Client: The patch to be covered on this target poses a mixed problem. Greasy side chains lie among lysines and acidic residues, so a binder must bury hydrophobic surface without stranding charge. The target is the cytochrome C biogenesis protein CcdA from Pseudomonadota, perhaps only one domain of it, and the binder is a nanobody.
Target sequence: MKFIVIETTYPNLQQAKNLAEILLKNKFAACVQFQKIESTYVWEGKIENSHEILVSIKTISSFFDEIEKIIKKHHSYETPQIIATVINQGSKDYLEWVEKSLA
Starting binder sequence: QVQLVESGGGLVQAGGSLRLSCVVSGSDLDFVTLGWYRQAPGKQRELVAAIFPGGRTRYVDSVKGRFTISKDNAKKTVYLQMNSLKPEDTADYFCNLRDVLDTSIDVWGQGTQVTVSS

Folding the sequences together gives this model.
């Protein structure tokens, strides 16, 4: 079992909050955090710029597939960002809280 | 309206096997958490096994290696295969469905009795 942070993006805070509610109510995530970001990327040969909400999801690796399935169902983007970073270290009390918060 | 109907309970000798079935109507099984719970007389209802929408399974320690939860989306059925049954497995077994996308949907079946004799 590994603790992970899953990151995805949404065009606005309301869509990000809708995801968070589903994940928290089902105990697939312990904590969901939001950041306003600016994204720059290449699309159709041009550099594009957009404003988005970055969503950071605190969970464990065995829930990645559950969370991916939900994100894909409730995402306006055809290919949403869904990536995971392993939490190599965390305070003991916090990581225990994360585990206890999960189904 | 979502409804769950369990079947497959009965009397079985210790060491034997049973397969419980739970047929779901009024929902598909794509975005639901399905579970089997049990309740012995005078005891609290306890989780036995769960299967999550992405296929993750969870078992109570006392049944690990002996019980297997599975589902068939086409038949809208969730199963509990119970092997190496013990007298302490004697209980009413209940199927549960919780919709992941609509948390107001949390539905129970009426139960099926499993009795394991020595």
């Amino acid at each position: 079992m590994k603790f992970i942070v899953i990151e995805t993006t949404y065009p606005n805070l309301q869509q990000a909050k809708n995801l968070a509610e589903i994940l928290l109510k089902n105990k697939f995530a312990a904590c969901v955090q939001f950041q306003k970001i600016e994204s720059t990327y290449v699309w159709e040969g041009k550099i594009e710029n957009s404003h988005e909400i970055l969503v950071s999801i605190k969970t464990i690796s065995s829930f990645f597939d559950e969370i991916e399935k939900i994100i894909k169902k409730h995402h306006s983007y055809e290919t949403p960002q869904i990536i995971a970073t392993v939490i190599n270290q965390g305070s003991k009390d916090y990581l225990e809280w994360v585990e206890k918060s999960l189904a | 309206q979502v409804q769950l109907v369990e079947s497959g309970g009965g009397l079985v000798q210790a060491g034997g096997s049973l397969r419980l079935s739970c047929v779901v109507s009024g929902s598909d099984l794509d975005f639901v958490t399905l579970g089997w719970y049990r309740q012995a007389p005078g005891k609290q209802r306890e989780l036995v096994a769960a299967i999550f929408p992405g296929g993750r399974t969870r078992y109570v320690d006392s049944v690990k290696g002996r019980f297997t939860i599975s589902k068939d989306n086409a038949k809208k059925t969730v199963y509990l295969q119970m092997n190496s049954l013990k007298p302490e497995d004697t209980a009413d077994y209940f199927c549960n469905l919780r919709d992941v996308l609509d948390t107001s949907i949390d539905v129970w079946g009426q139960g099926t009795q499993v009795t394991v004799s020595s």

Consultant: Numbering runs sequentially along each chain. The structures and outcomes here are computed, not measured: they are what a structure prediction model leads one to expect, and real binding may differ. Each substitution is judged against the current lead, which at first is the starting design.

Client: Take CDR1 first. Binder Phe31 lies against target Lys69 and Lys73. What does Phe31Val do?

Consultant: It is predicted to bind worse, so the starting design remains the current lead. Val31 makes only marginal contact with target Ile70. Nearby, binder Asp30 gains a salt bridge with Lys73, but binder Thr103 loses its contact with Lys25. Probably the small side chain cannot cover the lysines as the aromatic ring does.

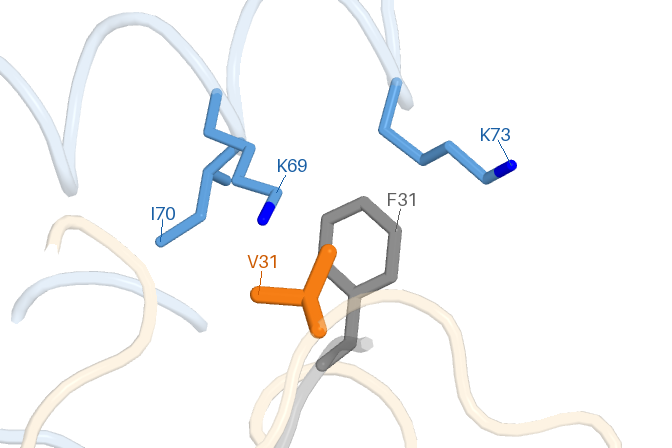
Close-up of Phe31Val with target Lys69, Ile70 and Lys73; the old side chain is gray, the new one orange and the target blue. The close-ups each come from a single predicted structure, whose polar contacts are dashed; the text counts only contacts that most of the models share.

Client: In CDR3, binder Leu101 sits against target Ile22, Lys73 and His74. How does Leu101Phe fare?

Consultant: This variant is expected to help, and it becomes the current lead. Phe101 meets the same three residues, while binder Pro53 picks up contact with target Phe28. A likely reason is that the larger aromatic side chain offers more surface to the same neighbours.

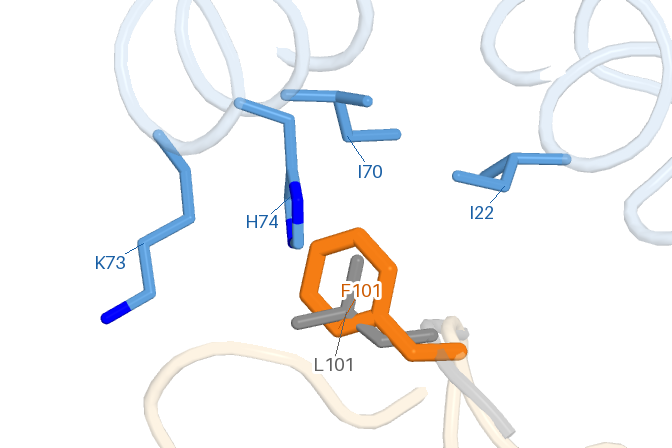
Close-up of Leu101Phe with target Ile22, Ile70, Lys73 and His74.

Client: Its neighbour, binder Val100, makes a backbone hydrogen bond to target Asn26 and packs against Asn26, Phe28 and Ile70. What about Val100Leu?

Consultant: Affinity is expected to fall sharply, and the lead stands. The model does not settle on a reliable placement for this variant, so there are no contacts to explain the loss. Leucine is just as greasy as valine, so its extra size is the natural suspect, though only that.

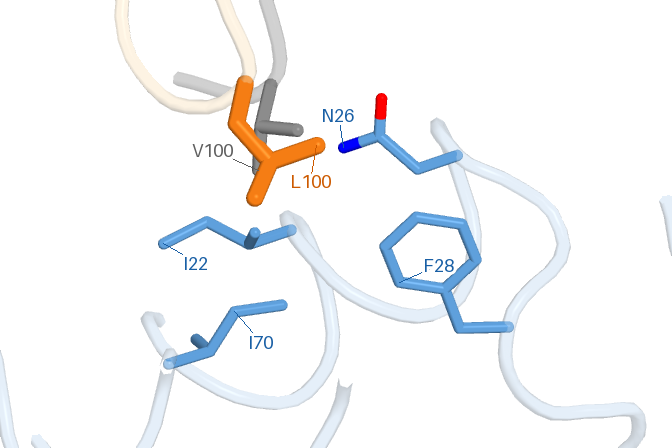
Close-up of Val100Leu with target Ile22, Asn26, Phe28 and Ile70.

Client: CDR2 carries two glycines. Gly55 uses its backbone to hydrogen-bond to target Glu66. Is Gly55Pro tolerated?

Consultant: The modelled interface deteriorates, and the substitution is not kept. Pro55 touches target Asp65, but the hydrogen bond to Glu66 is gone. Proline's ring restricts the backbone and its hydrogen bonding, which may be the cost here.

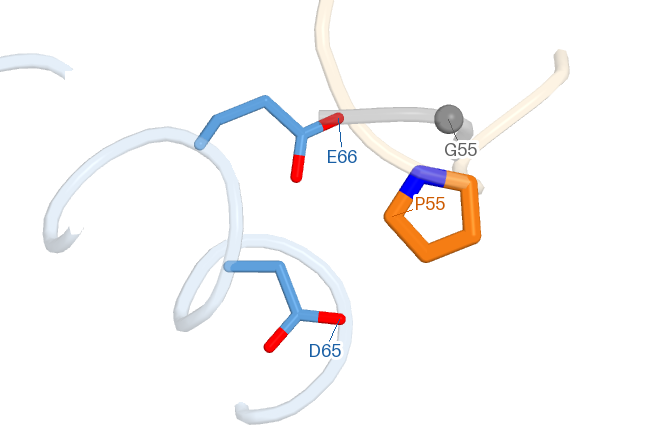
Close-up of Gly55Pro with target Asp65 and Glu66.

Client: Back to position 101, where the lead now has Phe against target Ile22, Lys73 and His74. What follows from Phe101Val?

Consultant: Predicted binding weakens greatly, so Phe101 stays. Val101 reaches only His74, losing both Ile22 and Lys73. The shorter side chain probably leaves part of this pocket uncovered.

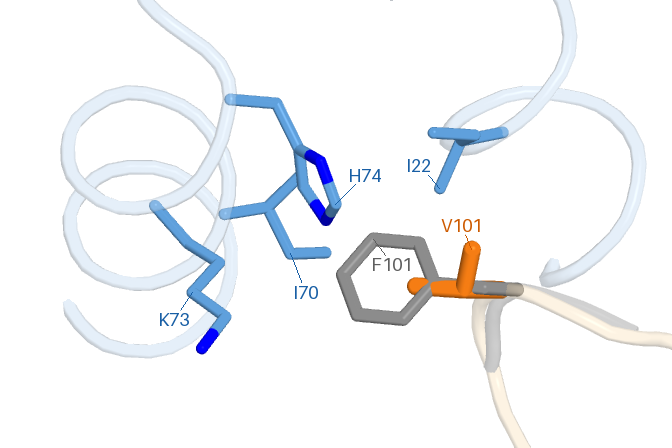
Close-up of Phe101Val with target Ile22, Ile70, Lys73 and His74.

Client: The other glycine, binder Gly54, also makes a backbone hydrogen bond to target Glu66. With acidic residues so close, what does Gly54Lys do?

Consultant: It is expected to hurt badly, and the lead is unchanged. No trustworthy pose emerges, so the contacts cannot say why. One possibility is that a long, charged side chain is hard to fit where glycine has none, whatever attraction the nearby acids might offer.

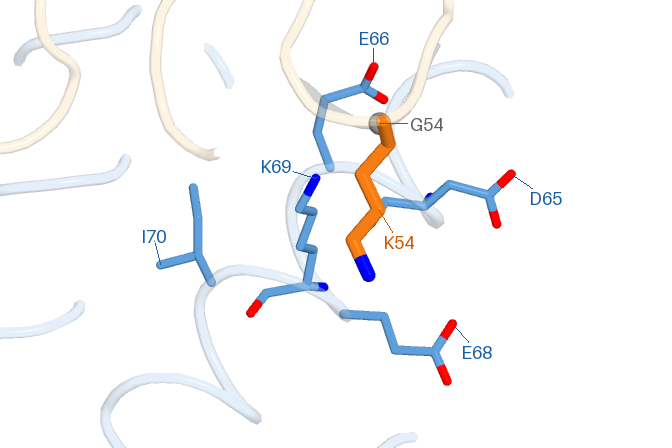
Close-up of Gly54Lys, laid onto the earlier design's pose, with target Asp65, Glu66, Glu68, Lys69 and Ile70.

Client: At the edge of CDR2, binder Arg58 packs against target Ala103 and its side chain hydrogen-bonds to that residue's backbone. How does Arg58Lys compare?

Consultant: The variant is predicted to bind better and becomes the current lead. Lys58 still packs on Ala103, without the hydrogen bond, and binder Pro53 gains contact with Glu66. The positive charge is preserved, but the contacts do not really explain why lysine should be the better choice.

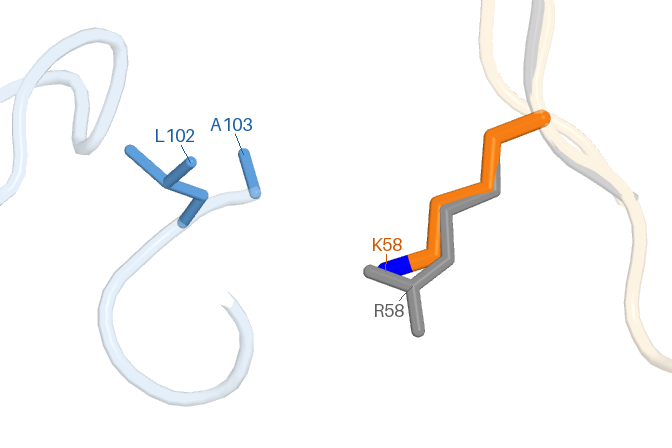
Close-up of Arg58Lys with target Leu102 and Ala103.

Client: Binder Phe52 nestles among target Phe28, Phe63, Glu66 and Ala103. Does Phe52Tyr improve on it?

Consultant: No, the substitution is expected to reduce affinity, and Phe52 is retained. Tyr52 touches exactly the same residues, so the contact pattern offers no explanation. The added hydroxyl may simply sit poorly in a largely greasy setting.

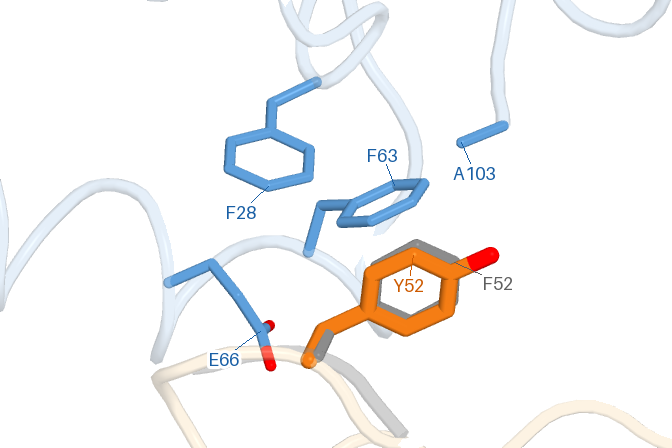
Close-up of Phe52Tyr with target Phe28, Phe63, Glu66 and Ala103.

Client: Binder Val100 still bonds through its backbone to target Asn26 and packs on Asn26, Phe28 and Ile70. Would a polar residue serve, as in Val100Asn?

Consultant: The modelled interface deteriorates severely, and the lead holds. Again the model gives no dependable placement, so the contacts are silent. Asparagine's polarity is a plausible culprit beside Phe28 and Ile70.

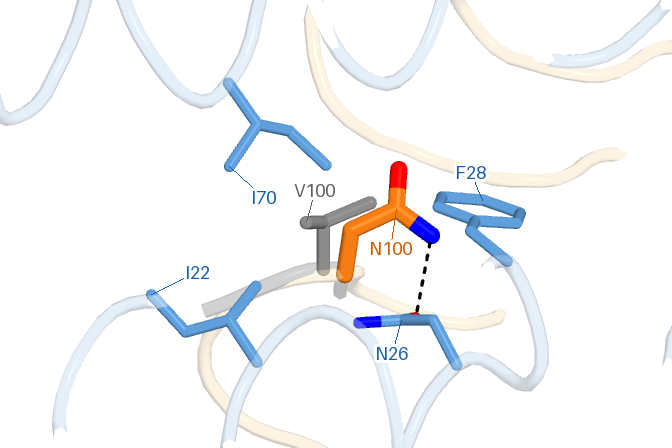
Close-up of Val100Asn with target Ile22, Asn26, Phe28 and Ile70.

Client: A small residue at 31 has been tried. Phe31 still covers target Lys69 and Lys73, so what of a larger one, Phe31Trp?

Consultant: Binding is predicted to weaken a great deal, so Phe31 remains. Trp31 does touch both lysines and Ile70 as well. Yet the backbone hydrogen bonds from binder Asp30 and Pro53 to Lys69, and from Gly55 to Glu66, all disappear. The bulkier side chain may push the surrounding loops out of place.

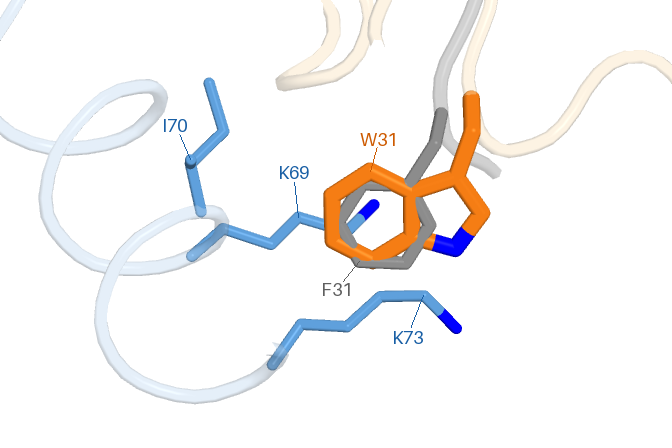
Close-up of Phe31Trp with target Lys69, Ile70 and Lys73.

Client: Returning to binder Gly54 and its backbone hydrogen bond to target Glu66, what does an uncharged side chain do, as in Gly54Leu?

Consultant: A large loss of affinity is expected, and glycine stays in the lead. Leu54 keeps the hydrogen bond and adds packing on Asp65, Glu66 and Lys69. Against that, Asp30 and Pro53 lose their backbone bonds to Lys69, and Pro53 leaves Phe28. The side chain is perhaps too large for the space.

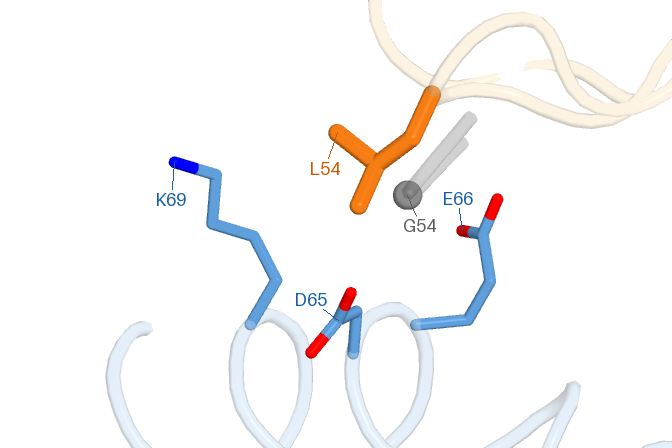
Close-up of Gly54Leu with target Asp65, Glu66 and Lys69.

Client: Threonine is close to valine in size but more polar. With binder Val100 bonded to target Asn26 and packed on Asn26, Phe28 and Ile70, how does Val100Thr do?

Consultant: It is predicted to bind far worse, and the lead does not change. Thr100 keeps the backbone hydrogen bond and the packing on Ile70, but not the packing on Asn26 or Phe28. As the size is so similar, the hydroxyl's polarity is the likelier problem.

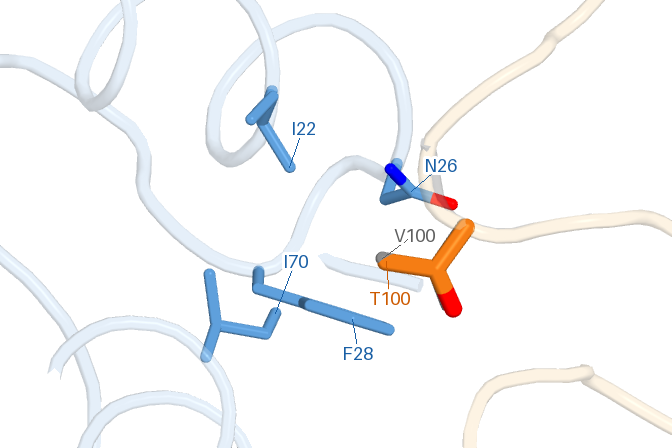
Close-up of Val100Thr with target Ile22, Asn26, Phe28 and Ile70.

Client: And the smallest step up from binder Gly54, which has only its backbone bond to target Glu66: Gly54Ala?

Consultant: Here the modelled interface improves, and the variant becomes the current lead. Ala54 keeps the hydrogen bond and packs on Asp65, Glu66 and Lys69. Nearby contacts are traded: Arg56 gains Glu66 and Pro53 gains Lys69, while Pro53 leaves Phe28 and Glu66 and Asp30 loses its backbone bond to Lys69. A methyl group seems to add contact without leucine's bulk.

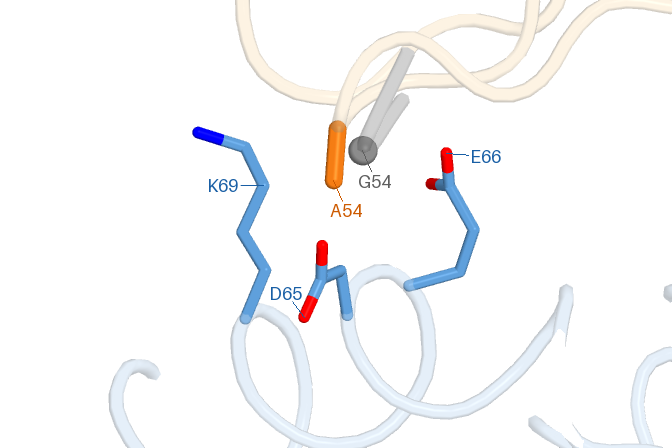
Close-up of Gly54Ala with target Asp65, Glu66 and Lys69.

Client: In this lead, binder Phe52 packs on target Phe28, Glu66 and Ala103. Can a polar ring replace it, as in Phe52His?

Consultant: That is expected to hurt severely, so Phe52 stays. The model finds no reliable pose, leaving the loss unexplained by contacts. Histidine is smaller and more polar than phenylalanine, and either difference could matter.

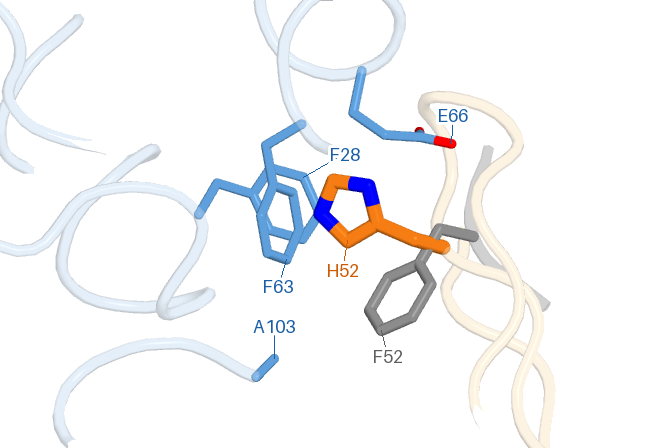
Close-up of Phe52His, laid onto the earlier design's pose, with target Phe28, Phe63, Glu66 and Ala103.

Client: Then a greasy side chain without a ring, against the same target Phe28, Glu66 and Ala103: Phe52Ile?

Consultant: Affinity is again predicted to drop sharply, and the lead is kept. Ile52 touches Phe28, Phe63 and Glu66 but no longer Ala103, and binder Gly55 loses its backbone bond to Glu66. Hydrophobic character alone appears insufficient; the aromatic ring seems to count.

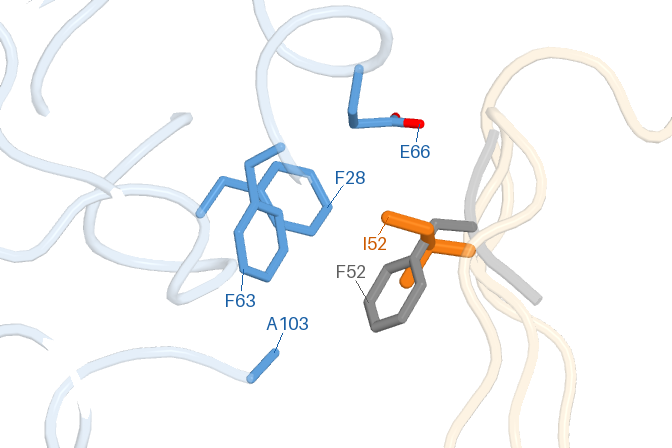
Close-up of Phe52Ile with target Phe28, Phe63, Glu66 and Ala103.

Client: Binder Asp30 makes only slight contact with target Lys69. Does the longer acid in Asp30Glu gain anything?

Consultant: Predicted binding is about the same, and Asp30 is retained. Glu30 does pack on Lys69 and form a salt bridge with it, and Phe101 gains contact with Ile70. Perhaps a salt bridge at an exposed edge is worth little overall.

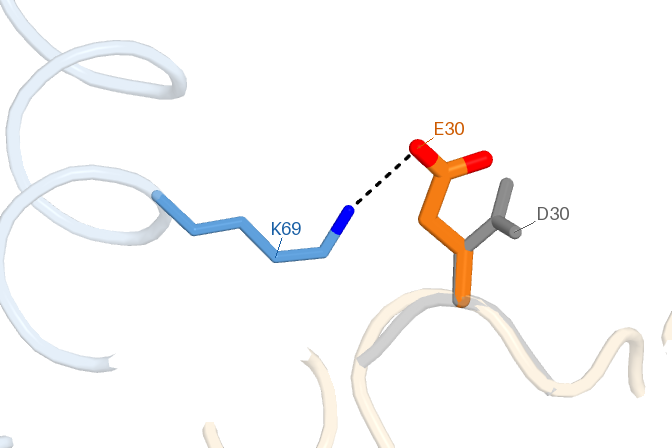
Close-up of Asp30Glu with target Lys69.

Client: Binder Thr33 only grazes target Phe28. What does Thr33Val bring?

Consultant: The modelled affinity is essentially unchanged, so Thr33 stays. Val33 packs on Phe28, as a greasier side chain might, but the gain is apparently too small to register.

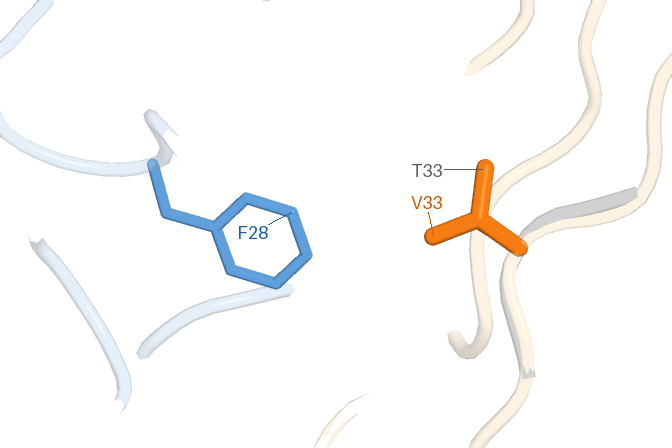
Close-up of Thr33Val with target Phe28.

Client: Which design stands as the best, then?

Consultant: The one carrying Leu101Phe, Arg58Lys and Gly54Ala, which is predicted to bind far better than the starting design.
Best design sequence: QVQLVESGGGLVQAGGSLRLSCVVSGSDLDFVTLGWYRQAPGKQRELVAAIFPAGRTKYVDSVKGRFTISKDNAKKTVYLQMNSLKPEDTADYFCNLRDVFDTSIDVWGQGTQVTVSS

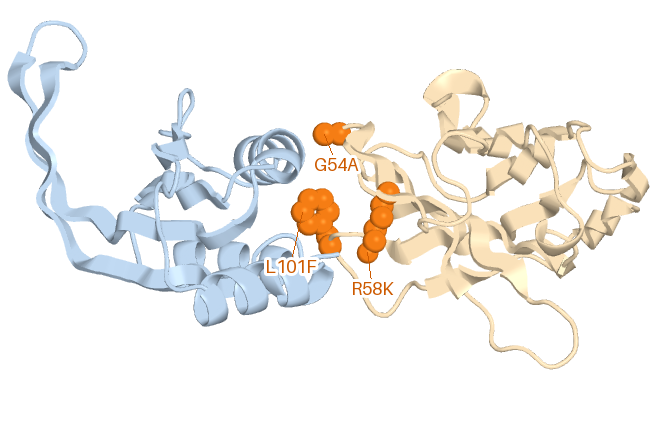
The whole final complex, with the target pale blue, the binder pale orange and the side chains that differ from the start as orange spheres.

Client: What does this target want from a binder?

Consultant: The predictions favor aromatic side chains at three binder positions. Phe52 belongs against Phe28, Glu66 and Ala103, where tyrosine, histidine and isoleucine are all expected to be worse. Phe31 suits Lys69 and Lys73, with valine and tryptophan both predicted to lose. Phe101 covers Ile22, Lys73 and His74 better than leucine, and far better than valine.

Position 100 favors valine: leucine, asparagine and threonine all fare much worse, so both added size and polarity look risky beside Asn26, Phe28 and Ile70. Position 54 favors alanine over glycine, while leucine and lysine are best avoided. Gly55 should not become proline, given its backbone bond to Glu66. Lysine is preferred over arginine at 58, for reasons the contacts leave open.

Arg56 bonds to Ser62, Glu66 and Ala103 in the best model, but no variant tests it, so its importance is only inferred. Finally, new contacts alone are a poor guide: Gly54Leu and Phe31Trp add some and are still predicted to bind far worse.